The target was a bacterial ubiquitin Mut7-C domain-containing protein.

Target sequence: MRVQVRLHASLRKYLPPDALDDTVVVELKPGATVADAIAALRIPPNHAKIAVVDGKQSDLEAPLEEGQQLSLFPPLAGGC

Starting antibody Fv, with heavy chain (HC) and light chain (LC) each numbered sequentially: VH: QVQLVQSGAEVKKPGASVKVSCKASGYTFLAFRINWVRQAPGQGLEWMGWIYPTSGKTNYAQKVQGRVTMTADTSTSTAYMDLRSLRSDDTAVYYCARQLVVVVYLNKDPDIVWGQGTTVTVSS VL: DIVMTQTPLSLSVTPGQPASISCKSSQSLVDSNGNTYLYWYLQKPGQPPQLLIYEGSNRASGVPDRFSGSGSGTDFTLKISRVEAEDVGIYYCMQDFVLLLTFGQGTKVEIK

All structures and changes in binding were computed, and none was checked by experiment.

Trial 1 combined HC Y52F, HC V104I and LC N35D. Relative to the starting baseline, these mutations were predicted to weaken the association greatly. In CDR-H2, HC Y52 had hydrogen-bonded to the backbone of target A35, using a hydroxyl that phenylalanine lacks. In CDR-L1, LC N35 had hydrogen-bonded to target E27, which an aspartate might repel, while HC V104 had only grazed that glutamate. The variant could not be placed reliably, so these explanations remained inferences.

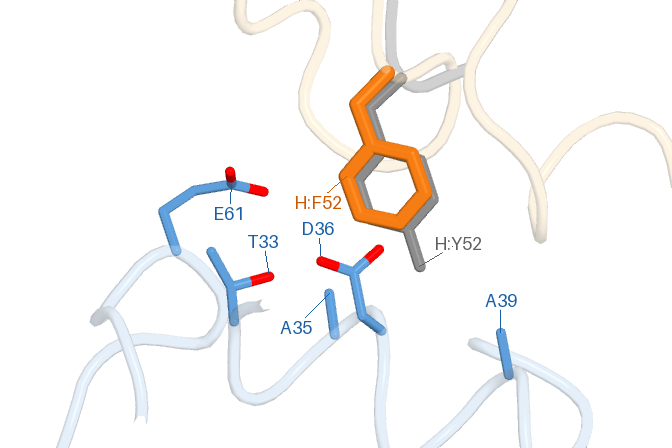
HC Y52F near target A35 and D36, with the old side chain gray, the new one orange and target residues blue. Each close-up shows one of several predicted models, with close polar atoms joined by dashes; some don't hold up in repeat predictions, and the text doesn't count them.

Trial 2 paired HC L30E in CDR-H1 with LC Y37F in CDR-L1. With these mutations, the modelled complex stayed about as stable as before, and the baseline was kept. HC E30 gave up most of the leucine's contact with target P45. LC F37 lay against target K29 and P30 just as the tyrosine had, suggesting that this contact did not need the hydroxyl.

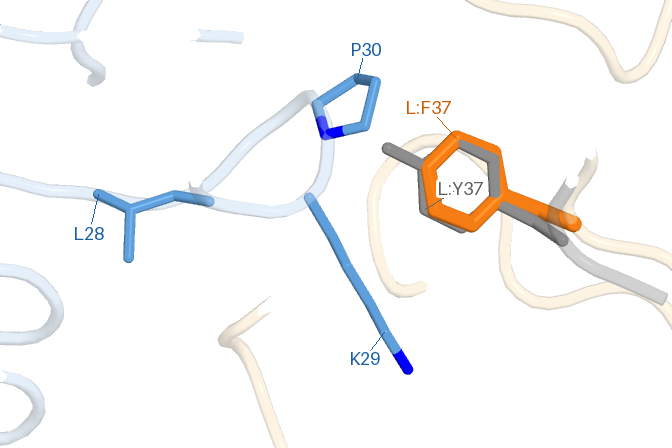
LC Y37F beside target L28, K29 and P30.

Trial 3 introduced LC F97M and LC V98Y in CDR-L3. When they were modelled, the complex was stabilized, and both entered the baseline. LC M97 preserved the packing against target P30. LC V98 had made a backbone hydrogen bond to that proline, whereas LC Y98 packed against it. Aromatic rings often sit well against proline, which may explain the gain, although neither mutation was tested alone.

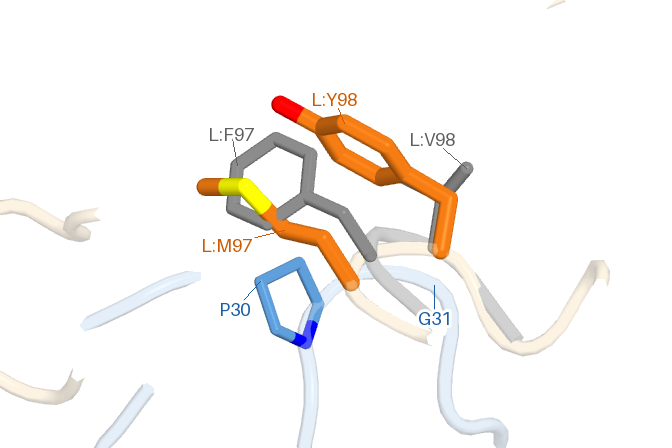
LC F97M and LC V98Y beside target P30 and G31.

Trial 4 tested HC T54Q with LC L99A. In silico, the variant's affinity fell far below that of the baseline, and no dependable pose emerged. HC T54, in CDR-H2, had scarcely reached target P45, but LC L99, in CDR-L3, had rested against target K29 and A32. Shortening the leucine to alanine plausibly removed support for that target loop.

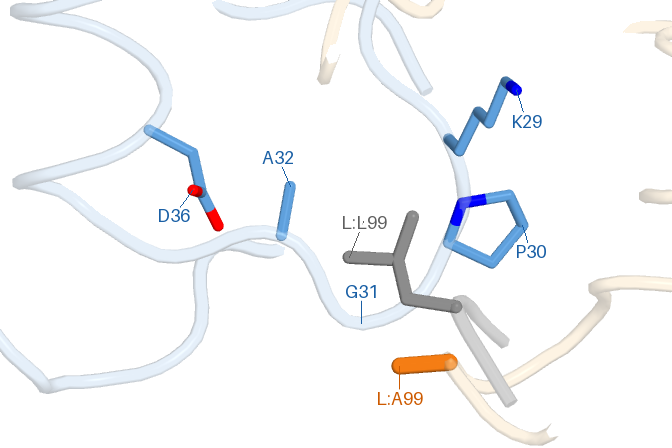
LC L99A laid onto the earlier design's pose, near target K29 and A32.

Trial 5 combined HC R33I and LC L99P. Compared with the baseline, the pair sharply weakened the predicted association, leaving the binding geometry unresolved. Isoleucine could not replace the salt bridge from HC R33, in CDR-H1, to target D36. Proline removed the leucine side chain that had met target K29 and A32, and may also have distorted CDR-L3.

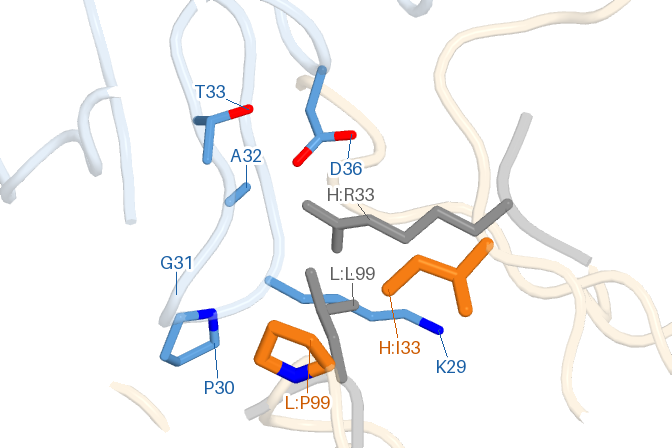
LC L99P and HC R33I laid onto the earlier design's pose, near target K29, A32 and D36.

Trial 6 paired HC T54F with LC L99V. Owing to these mutations, the modelled complex weakened, and the baseline stood. HC F54 reached target A35, P45 and L60, well beyond the threonine's glancing contact. LC V99, however, lost the packing against target K29 and A32 and only brushed P30 and G31. Elsewhere, HC Y52 gained a hydrogen bond to target D36, HC K57 lost its packing against target E61, and LC Y39 lost its hydrogen bond to target K29. The losses apparently outweighed the new contacts.

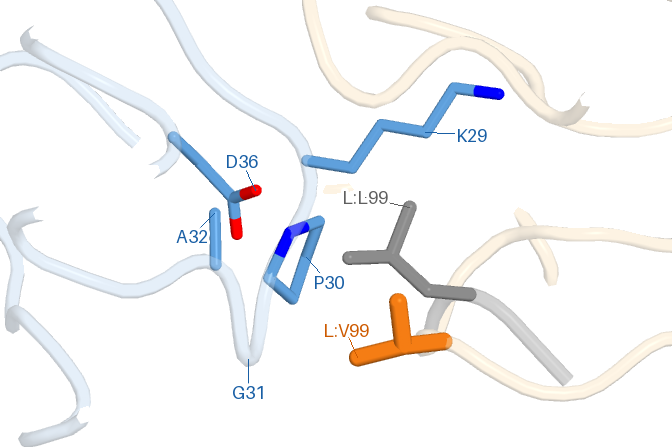
LC L99V beside the target loop from K29 to A32.

Trial 7 introduced HC S55N and HC V101L. When they were modelled, the complex was strongly destabilized and had no trustworthy pose. HC S55, in CDR-H2, had hydrogen-bonded to target E61. HC V101, in CDR-H3, had touched target D36 while its backbone bonded to that of target K29. A longer side chain at either position might have disturbed these close fits.

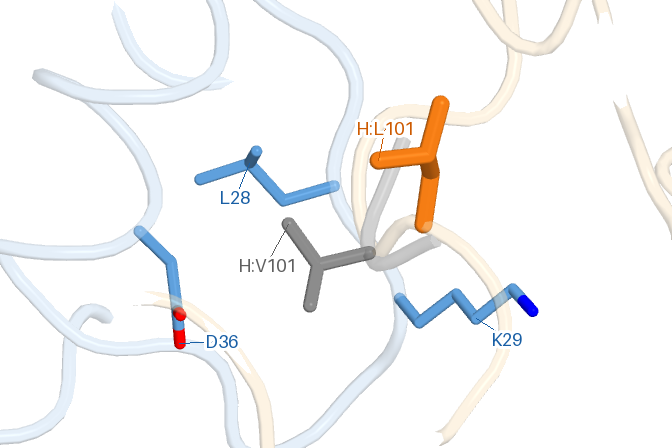
HC V101L near target L28, K29 and D36.

Trial 8 tested HC S55N with HC V103Y. The variant's computed affinity declined steeply from the baseline, and its placement was uncertain. HC V103, in CDR-H3, had lain along target E27, L28 and K29, pairing its backbone with that of E27. Tyrosine may have been too bulky there, but HC S55N, shared with the previous trial, could have contributed to both losses.

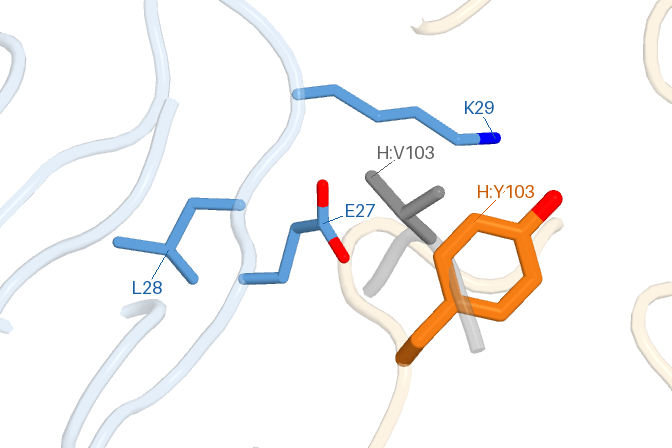
HC V103Y alongside target E27, L28 and K29.

Trial 9 combined HC L106Q and LC Y37V. Relative to the baseline, they greatly weakened the predicted association, with no reliable structure to inspect. HC L106, in CDR-H3, had only skimmed target R42, whereas LC Y37 had covered target K29 and P30. Since phenylalanine had been tolerated at LC position 37, losing the aromatic ring was a likely cause.

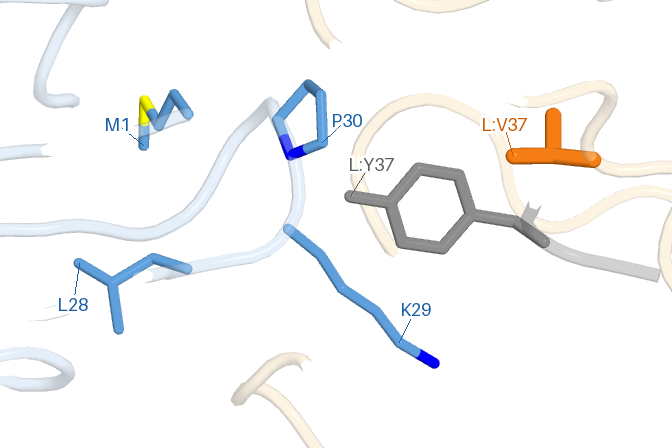
LC Y37V near target K29 and P30.

Trial 10 paired LC N33F with LC Y98Q. Owing to these mutations, the modelled complex became much weaker and lacked a well-defined pose. LC N33, in CDR-L1, had contacted target R2 and hydrogen-bonded to target E66, a bond that a phenylalanine side chain cannot make. Glutamine, meanwhile, removed the ring that had met target P30. Either loss could have mattered.

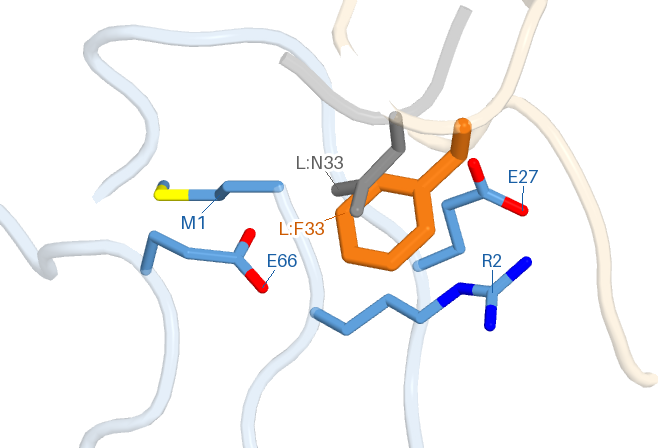
LC N33F near target R2 and E66.

Trial 11 introduced HC K57Y, HC L100W and LC L99T. When they were modelled, the complex was severely destabilized, and the new contacts could not be assigned. HC K57, in CDR-H2, had formed a salt bridge with target E61, which neutral tyrosine could not retain. Tryptophan added bulk where the HC L100 backbone had bonded to target K29. Threonine put a shorter, polar group where LC L99 had packed against the same target loop.

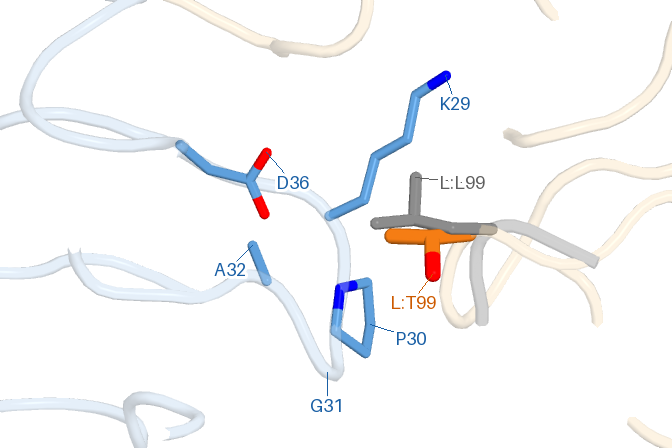
LC L99T near target K29, G31 and A32.

Trial 12 tested HC L30T, LC N33F and LC N35D. In silico, affinity dropped far below the baseline, and no convincing pose was found. The original residues had contacted target P45, E66 and E27, respectively. Both LC mutations had already appeared in poorly performing variants, consistent with a preference for neutral hydrogen-bond donors opposite these glutamates, though neither was isolated.

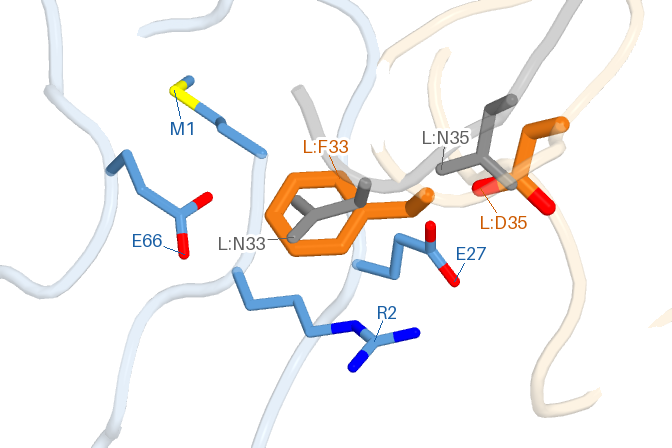
LC N33F and LC N35D near target R2, E27 and E66.

Trial 13 combined HC V101Y, LC D96W and LC M97I. Against the baseline, they were predicted to weaken the association drastically, and the binding mode was unclear. LC D96, in CDR-L3, had formed a salt bridge with target K29, so tryptophan replaced a complementary charge with a large neutral ring. Tyrosine may have crowded the space beside target D36, and isoleucine may have altered the packing against target P30.

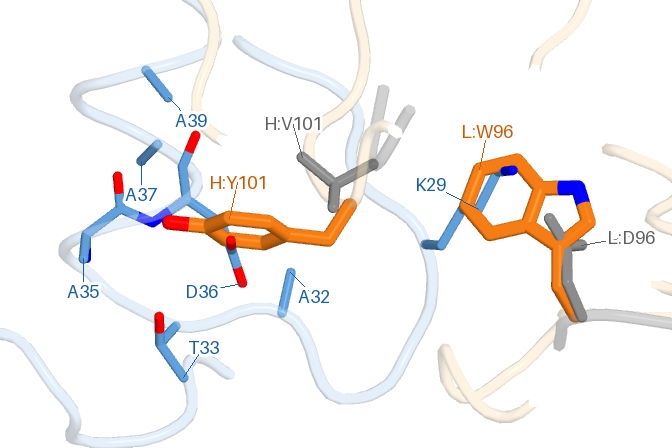
HC V101Y and LC D96W laid onto the earlier design's pose, near target K29 and D36.

Trial 14 paired LC N33Y with LC Y98Q. As a result, the computed complex weakened greatly and could not be positioned with confidence. Despite its hydroxyl, tyrosine may have been too large to reproduce the asparagine's bond to target E66. As in trial 10, however, the loss of LC Y98 against target P30 offered an equally plausible explanation.

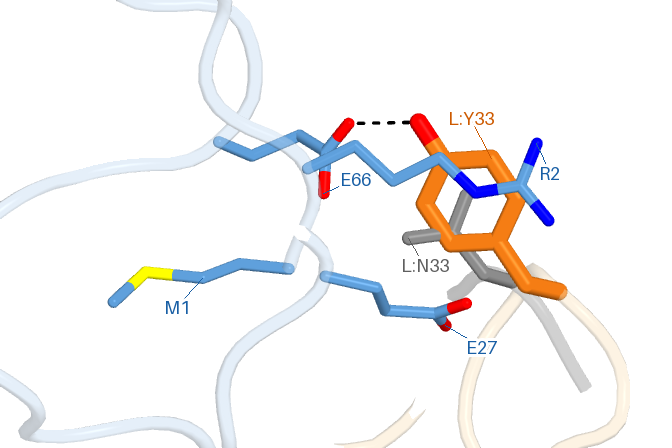
LC N33Y near target R2 and E66.

Trial 15 introduced HC V101S and LC D96E. When they were modelled, the complex was stabilized, and both were carried into the baseline. HC S101 kept the backbone bond to target K29 and the packing against target D36, and added a hydrogen bond to that aspartate. LC E96 preserved the salt bridge to target K29. A small hydroxyl-bearing residue facing a carboxylate was a reasonable source of the gain, but the mutations were not separated. HC Y52 also gained a hydrogen bond to target D36 while LC Y39 lost its bond to target K29, shifts that had accompanied the opposite outcome in trial 6.

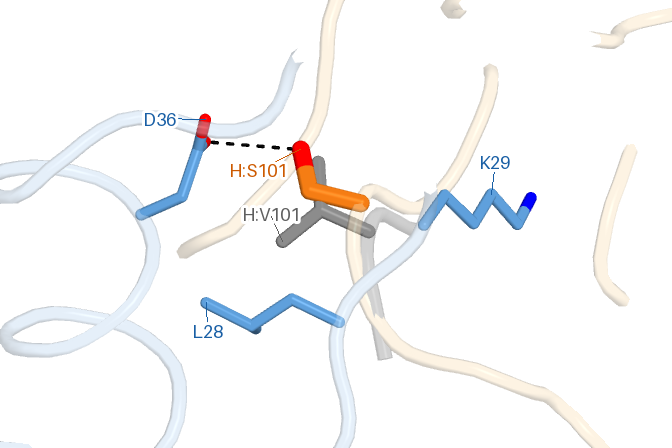
HC V101S near target L28, K29 and D36.

Trial 16 tested HC Y105F in CDR-H3 with LC S32N in CDR-L1. The variant's computed affinity declined relative to the baseline, so neither was retained. HC Y105 had made only marginal contact with target E27, as had LC S32 with target E66, and neither replacement touched the target consistently. Such small differences did not readily explain the decline.

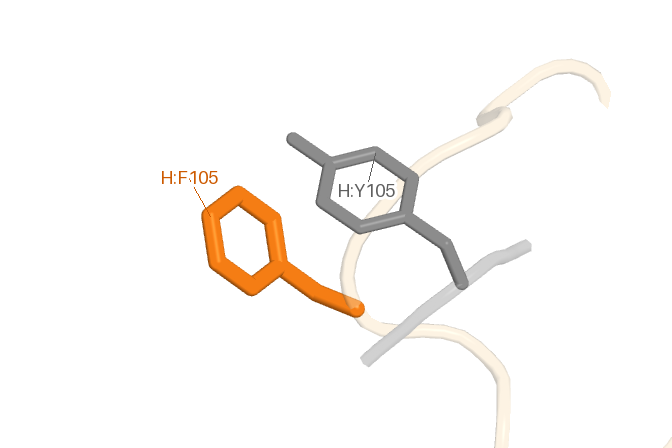
HC Y105F, with the old binder laid onto the new pose and no target residue close enough to draw.

Trial 17 combined HC A31F, HC T54F and LC E96D. Relative to the baseline, they strengthened the predicted association, and all were kept. In CDR-H1, HC A31 had contacted only target A39, whereas HC F31 also reached target R42 and I43. HC F54 replaced a faint touch on target P45 with packing across A35, I38, A39 and P45. LC D96, restored to the starting residue, maintained the salt bridge to target K29. The two rings probably helped by covering a largely nonpolar surface on and beside the target helix. The presence of HC T54F here also suggested that LC L99V had been the liability in trial 6.

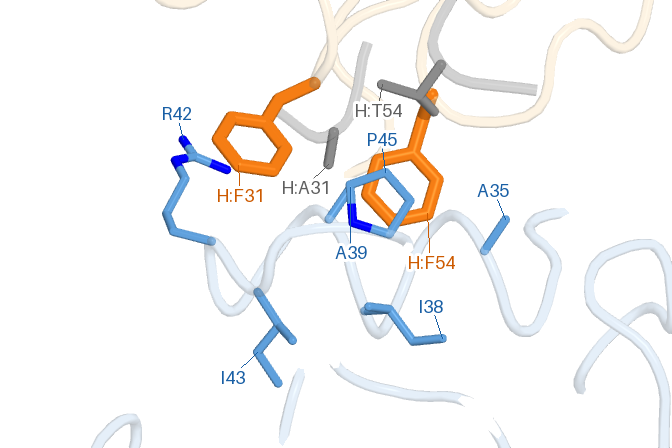
HC A31F and HC T54F near target A35, I38, A39, R42, I43 and P45, with the old binder laid onto the new pose.

The best design overall came from trial 17 and was predicted to bind far better than the start. It carried HC A31F, HC T54F, HC V101S, LC F97M and LC V98Y.

Final sequence: VH: QVQLVQSGAEVKKPGASVKVSCKASGYTFLFFRINWVRQAPGQGLEWMGWIYPFSGKTNYAQKVQGRVTMTADTSTSTAYMDLRSLRSDDTAVYYCARQLSVVVYLNKDPDIVWGQGTTVTVSS VL: DIVMTQTPLSLSVTPGQPASISCKSSQSLVDSNGNTYLYWYLQKPGQPPQLLIYEGSNRASGVPDRFSGSGSGTDFTLKISRVEAEDVGIYYCMQDMYLLLTFGQGTKVEIK

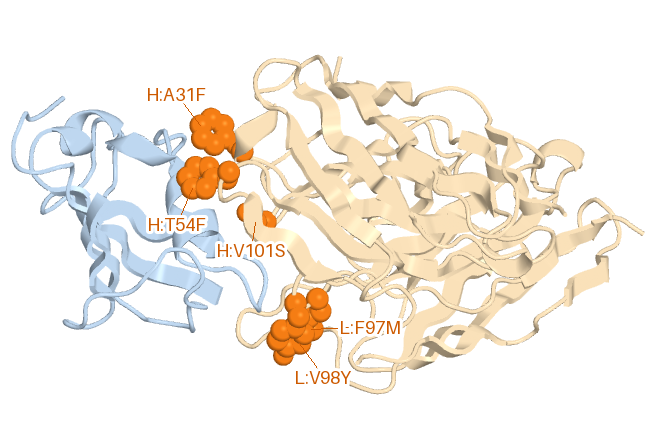
The whole final complex, with the target pale blue, the binder pale orange and side chains that differ from the start as orange spheres.

For this target, the predictions favored a binder that surrounded the K29 and P30 loop with complementary charge and close packing. Target K29 was met by HC D111 and an acidic residue at LC position 96, and by backbone bonds from HC L100 and S101. Around it, the favored designs had an aromatic ring at LC position 37, together with LC M97, Y98 and L99, while HC V103 paired with the adjoining target strand. On the target helix, D36 was matched by the positive HC R33 and the hydroxyls of HC Y52 and S101, and the surface from A35 to P45 suited phenylalanines at HC positions 31 and 54. The target's E27, E66 and E61 faced LC N35, LC N33 and HC K57, respectively.

The predictions disfavored variants that shortened LC L99, enlarged HC positions 55, 100, 101 or 103, removed salt bridges, or stripped the rings from around target P30. They also went against aromatics at LC position 33 and a negative charge at LC position 35. Because every trial changed more than one residue, these preferences were inferred from combinations, and were best supported where a pattern recurred with different partners.